Engineer: How does a nanobody grip a surface that mixes exposed backbone, charged side chains and nonpolar patches? That is the problem posed by this site on the bacterial CRP-like protein Clp.

The target sequence: MTITALDMMNTPALETQQNHLLAALPAADFERLAAHLDCVPLALGKVLYEPGEQLTHAYFPTTAIISLHYVMASGASTEIVGVGSEGFVGVALIMGGQSTSSAAMVQAAGYAYRLERRLLKQEFDRNTCVQRLLLRYAQALITQIAQNAVCYRHHSVEQQLCRWLLLTVDRAPGRELVMTQELVASMLGVRRESITEAAGNLQQAGCISYRRGHITVLDRAQLALRTCECYGVVKTEMHRLLEDVQ

The starting nanobody, numbered sequentially: EVQLVESGGGLVQPGGSLRLSCAASGFTFSDYRSAWFRQAPGKEREGVSGISSRGSSIYYADSVKGRFTISSDNAKNTVYLQMNSLRPEDTAVYYCARQEFQFGRYSDEDYFEYWGKGTLVTVSS

Folding the sequences together gives this model.
Amino acid sequence: MTITALDMMNTPALETQQNHLLAALPAADFERLAAHLDCVPLALGKVLYEPGEQLTHAYFPTTAIISLHYVMASGASTEIVGVGSEGFVGVALIMGGQSTSSAAMVQAAGYAYRLERRLLKQEFDRNTCVQRLLLRYAQALITQIAQNAVCYRHHSVEQQLCRWLLLTVDRAPGRELVMTQELVASMLGVRRESITEAAGNLQQAGCISYRRGHITVLDRAQLALRTCECYGVVKTEMHRLLEDVQ
Amino acid sequence: EVQLVESGGGLVQPGGSLRLSCAASGFTFSDYRSAWFRQAPGKEREGVSGISSRGSSIYYADSVKGRFTISSDNAKNTVYLQMNSLRPEDTAVYYCARQEFQFGRYSDEDYFEYWGKGTLVTVSS
């Protein structure tokens, strides 16, 4: 199901505990931020920023998934990392820059909390749990980006697809995903024919059900056996850095 | 409703110039990638030039690089293709197209969901 503007008008503001980083904050820190958070709808394919653009806000997804891409002059791109409710978009804002060389676009429609950059910086500079938590997430994000780079170079398209599906399911459990061959091919930076073959193999093996631009993961455990070690490396590092703040 | 309307085509002598316009309704170009394609008689449609939603990425096919310039005017919600030093082989119907998602090669028509009806450019003595 695609979330539309009408659906969003009927949806009350989402609880901040639906974003893992916001939910991990002590009550006092959360209360200061909560007055300034906007719950915004993010439509599939919406661009949040392009390379070099001044970032005006950070985004803390609840149900949306945001994909960070590097885009070549030809228009071809590869996802360097995904961001769901486990994280936030806007790491450049806390690292000292106001822009980044990546593009951010919505991979799965949904909602996010949005925070103006000045207020984010203000909270970050308080040198509290907010600062430590966001920096731990930044470290986890760097690990994920680095592992993806290795994976793209050294692992098969089927292994990469399994990794991508597992991470996506982790961010949107139980959801049927809008997933065309073109979308997935662009995310992985491969030819669409390779995605068709890999997805077909996974469907034939009973791991996914794929129909007309939508995919459902049927057997998560089997995907985990078919993927490369990269999924496990990313999950272990994310667990190490982020789950301590529960 | 999403619509794209091309204009500015016509007959021009070799070496001449034309500027094509693509006016959009139902969406803003500041939110989507767009591109110009062309199709000469008897040939497959080919990508000519593309521009990202905010202009940070611009693409030109090798055959037009240095001669054609793509640009956008957000206030008018219009994308332009300035075509200079035109050659007979540039004769084609030119189409404006918009991507739904912000990825995929600008030259690959499979990544474009919405298309104009096209405008004819004829380069002939």

Analyst: The structures are computed, so every effect on binding is a prediction, not a measurement. Each mutant is built on and compared with the incumbent, the best design so far.

Engineer: Take S53R in CDR2. The binder's Ser53 hydrogen-bonds to target Glu50 through both backbone and side chain.

Analyst: It is predicted to be harmful. No reliable pose emerges, so contacts cannot explain why, though arginine may be too bulky here.

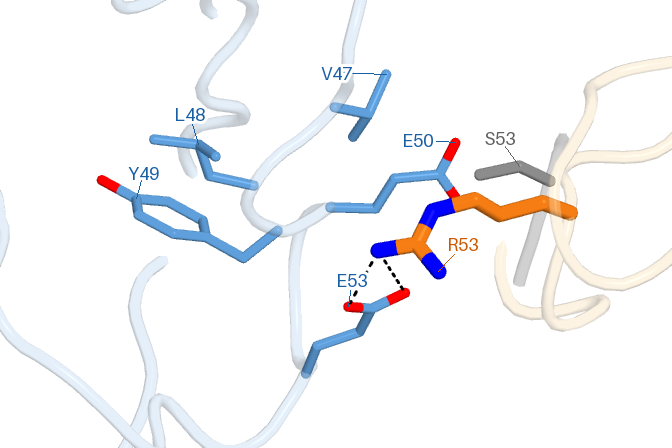
S53R near target Val47, Glu50 and Glu53, with the old side chain gray, the new one orange and target residues blue. Here and below, any dashes link polar atoms that lie close in one sampled model; the discussion ignores those that don't recur across predictions.

Engineer: What about F103I/Y111A in CDR3? Phe103 rests on target Met105, Leu183 and Ser186, and Tyr111 on target Glu182.

Analyst: The pair is predicted to be harmless, and the incumbent stays. Ile103 trades target Met105 for His69 and Met187, while Ala111 makes no lasting contact. Their separate effects are unknown.

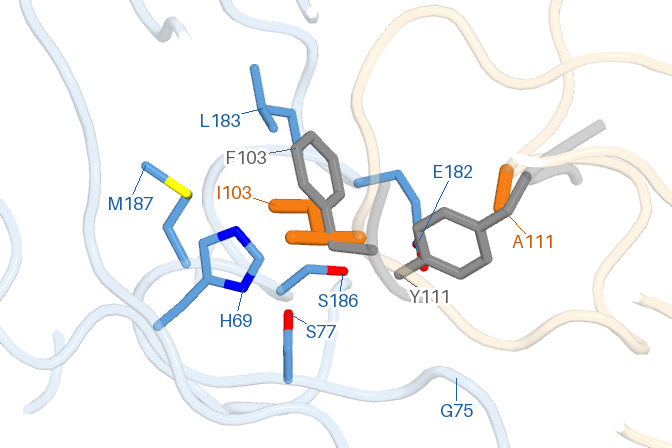
F103I/Y111A with target His69, Glu182, Leu183, Ser186 and Met187.

Engineer: S53P/F103S replaces both the serine bonded to target Glu50 and the ring against target Met105, Leu183 and Ser186.

Analyst: The modelled interaction gets stronger, making this the incumbent. Pro53 lies against target Val47 and Glu50, while Ser103 only grazes the surface. CDR1 also engages: Asp31 meets target Lys46 and Val47, and Tyr32 bonds to target Leu44's backbone. Proline may steady its loop, or serine may let the binder settle closer; neither is isolated.

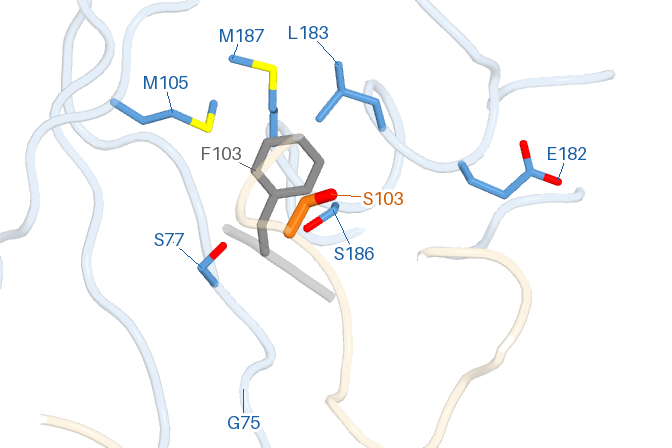
F103S with target Gly75, Ser77, Met105, Leu183 and Ser186.

Engineer: And Y106F? In CDR3, Tyr106 covers target Ser74 and Gly75, pairing backbones with Ser74.

Analyst: There is no clear predicted gain or loss, so tyrosine stays. Phe106 keeps those contacts, suggesting the hydroxyl is dispensable.

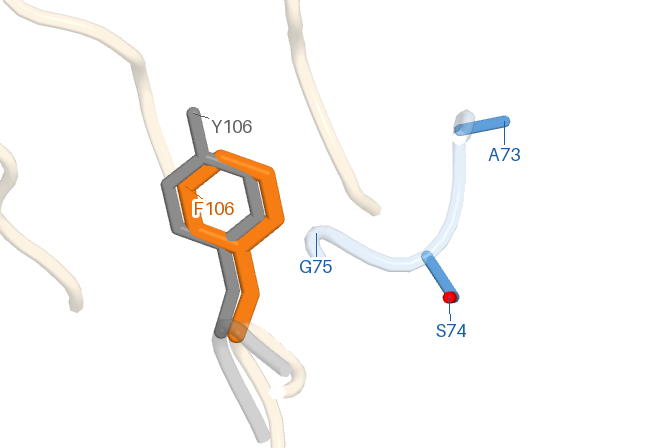
Y106F beside target Ala73, Ser74 and Gly75.

Engineer: Q102F changes a CDR3 glutamine that leans on target Val47 and Met105.

Analyst: The modelled interaction holds about level, and the mutant is set aside. Phe102 additionally reaches target Val71 and Ala103, but the binder's Phe101 loses target Gln107, perhaps offsetting that.

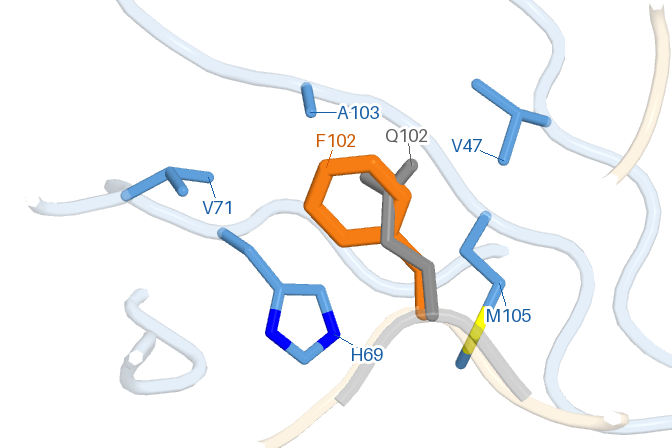
Q102F among target Val47, Val71, Ala103 and Met105.

Engineer: How does Q102L fare, at that same contact with target Val47 and Met105?

Analyst: It is predicted to be helpful and is carried forward. Leu102 sits against target His69 and Met105, and the binder's Arg54 gains a salt bridge to target Glu50. Since phenylalanine brings no benefit, leucine's shape probably matters beyond its nonpolar character.

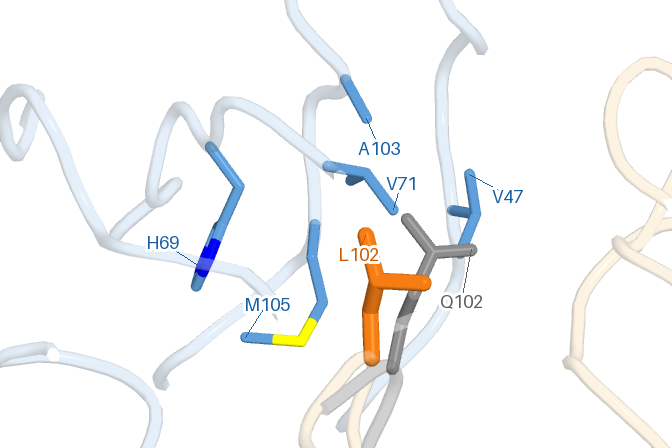
Q102L among target Val47, His69 and Met105.

Engineer: Consider R33W/F101M. CDR1's Arg33 bonds to target Gly75's backbone, while CDR3's Phe101 touches target Leu44, Gly45, Met105, Gln107, Val178 and Leu183.

Analyst: That is a large predicted loss. Trp33 meets target Val71 but lacks the hydrogen bond, and Met101 keeps only target Leu44, Met105 and Leu183. The missing bond, the reduced packing or both could be responsible.

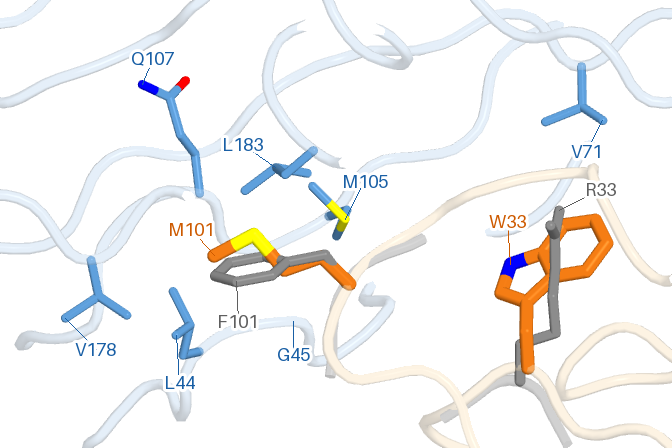
R33W/F101M with target Leu44, Val71, Met105 and Leu183.

Engineer: What of D31Q/E100F? Asp31 forms a salt bridge with target Lys46 and pairs backbones with Val47; CDR3's Glu100 touches target Leu44.

Analyst: The modelled interaction gets much weaker. Gln31 keeps the backbone bond but loses the salt bridge, and Phe100 still touches target Leu44. Removing negative charges near the lysine may be costly, but the blame cannot be divided.

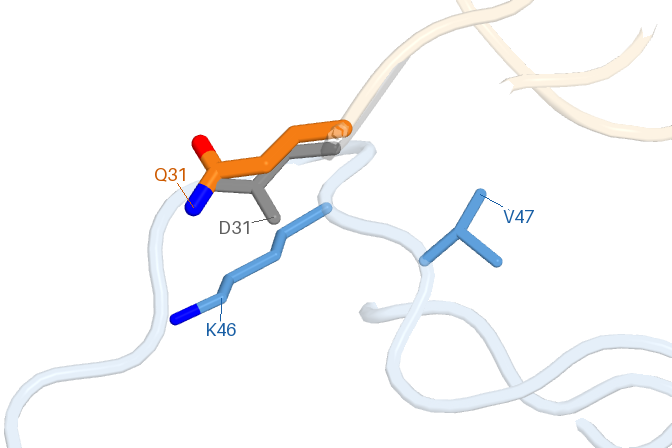
D31Q beside target Lys46 and Val47.

Engineer: In G104E, the CDR3 glycine being replaced bonds through its backbone to target Ala76 and Ser186.

Analyst: This is predicted to be very harmful. Glu104 lies against target Val71 and Gly75 without either bond, and the binder's Arg33 loses its hold on that glycine. This close backbone approach probably leaves little room for a side chain.

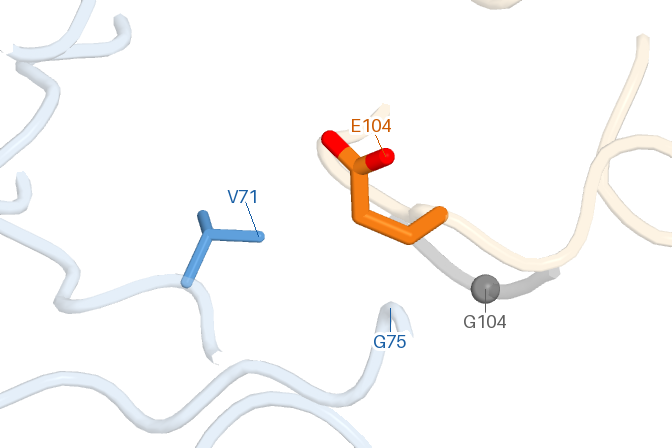
G104E near target Val71 and Gly75, with the old binder laid onto the new pose.

Engineer: And S56N? In CDR2, Ser56 touches and hydrogen-bonds to target Glu50.

Analyst: It is predicted to be harmless, but is not adopted. Asn56 keeps the contact without the bond, and the binder's Arg54 loses its salt bridge to that glutamate. Neither link appears essential.

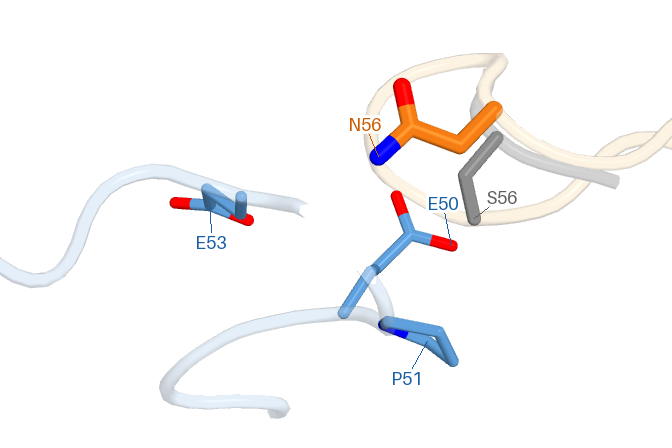
S56N beside target Glu50, Pro51 and Glu53.

Engineer: R33N/E100L replaces the arginine bonded to target Gly75 and the glutamate against target Leu44.

Analyst: A large predicted loss follows. Leu100 keeps its contact, but Asn33 finds no stable partner, and the binder's Gly104 loses its bond to target Ala76. Arg33 may support that backbone pairing, although it is never changed alone.

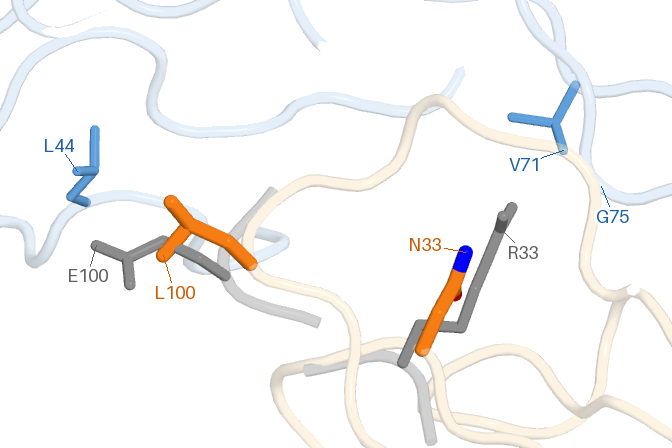
R33N/E100L with target Leu44, Val71 and Gly75.

Engineer: What does Y111P do? Tyr111 now bonds to target Glu182's backbone and rests on that residue and Ser186.

Analyst: The modelled interaction gets weaker. Pro111 only brushes target Glu182. Because alanine here is tolerated in an earlier pair, proline's backbone constraint may matter, or the ring may count for more in this incumbent.

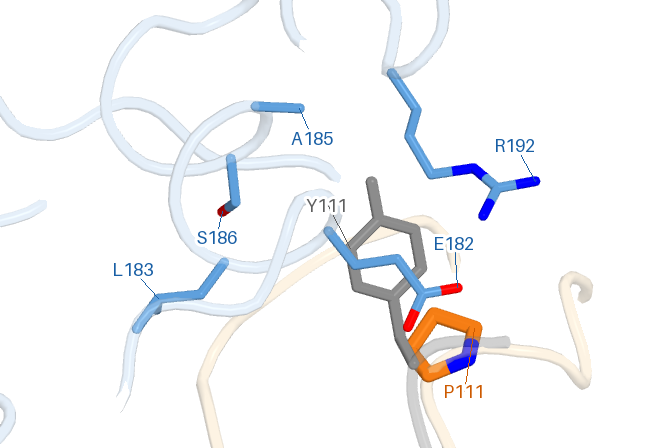
Y111P near target Glu182, Ser186 and Arg192.

Engineer: How about R105G? The binder's Arg105, in CDR3, hydrogen-bonds to target Ser74 and lies along it and Ala76.

Analyst: It is predicted to be harmful. Gly105 hardly reaches that stretch, and the bond disappears. Added loop flexibility may contribute too.

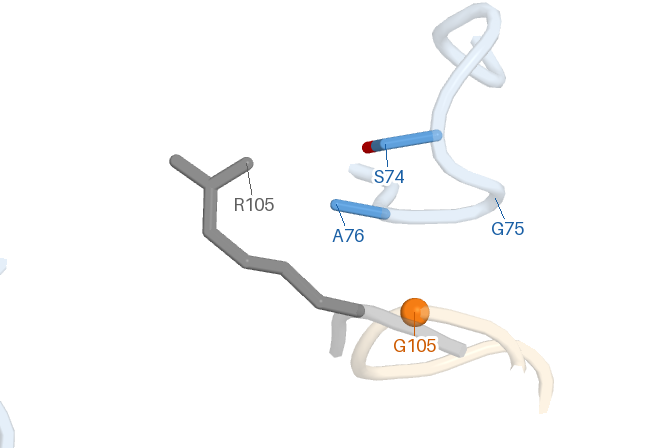
R105G beside target Ser74, Gly75 and Ala76.

Engineer: R105D/Y106F changes that arginine on target Ser74 and Ala76, plus the tyrosine over target Ser74 and Gly75.

Analyst: The predicted loss is large. Asp105 bonds to target Ser74 and Ala76 but loses arginine's packing, while Phe106 keeps its contacts. Y106F alone is tolerated in an earlier incumbent, so aspartate's shortness or negative charge is the likelier cause.

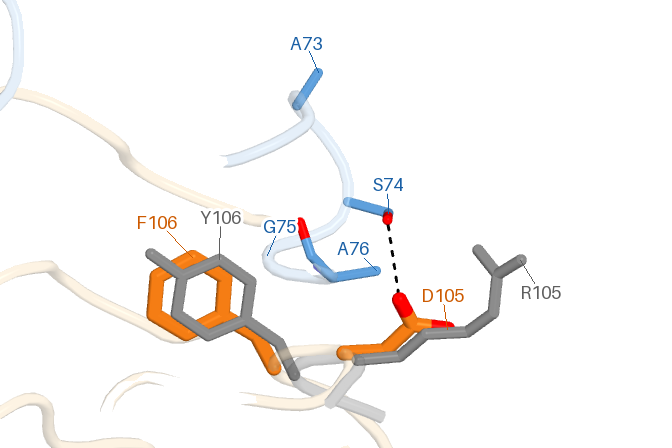
R105D/Y106F with target Ala73, Ser74, Gly75 and Ala76.

Engineer: And Y32W? Tyr32 bonds to target Leu44's backbone and lies against target Gly45 and Lys46.

Analyst: The modelled interaction weakens. Trp32 has no persistent contact, and the binder's Asp31 lets go of target Lys46 and Val47. The larger ring probably displaces this part of CDR1.

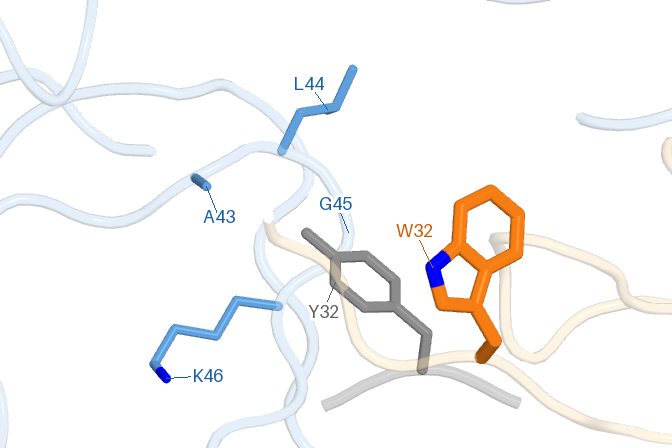
Y32W near target Ala43, Leu44, Gly45 and Lys46.

Engineer: Which design comes out best overall?

Analyst: The one carrying S53P/Q102L/F103S, a large predicted gain over the start, with a confidently modelled interface.

Its sequence: EVQLVESGGGLVQPGGSLRLSCAASGFTFSDYRSAWFRQAPGKEREGVSGISPRGSSIYYADSVKGRFTISSDNAKNTVYLQMNSLRPEDTAVYYCARQEFLSGRYSDEDYFEYWGKGTLVTVSS

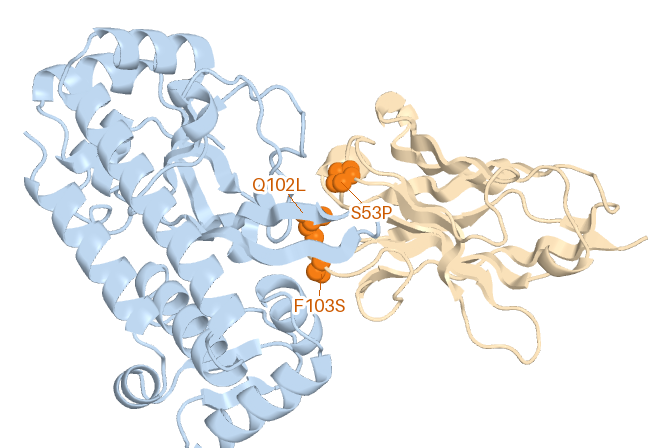
The final complex, with the target pale blue, the binder pale orange and the S53P/Q102L/F103S side chains as orange spheres.

Engineer: So what does this target want from a binder?

Analyst: The predictions favor a close fit along target Ser74 to Ala76, supplied by the binder's tiny Gly104, long Arg33 and Arg105, and an aromatic ring at 106. Around target Met105 they favor nonpolar Phe101 and Leu102, with small Ser103 accompanying Pro53 in CDR2. The binder's acidic Asp31 and hydrogen-bonding Tyr32 suit the loop around target Lys46, while Tyr111 rests on the helix at target Glu182. Support for binder positions 31, 33, 101 and 103, and for Pro53, comes from paired substitutions and is less certain.

In the binder, the predictions argue against arginine at 53, tryptophan at 32, glutamate at 104, glycine or aspartate at 105, and proline at 111. They favor side chains that fit while preserving the backbone hydrogen bonds.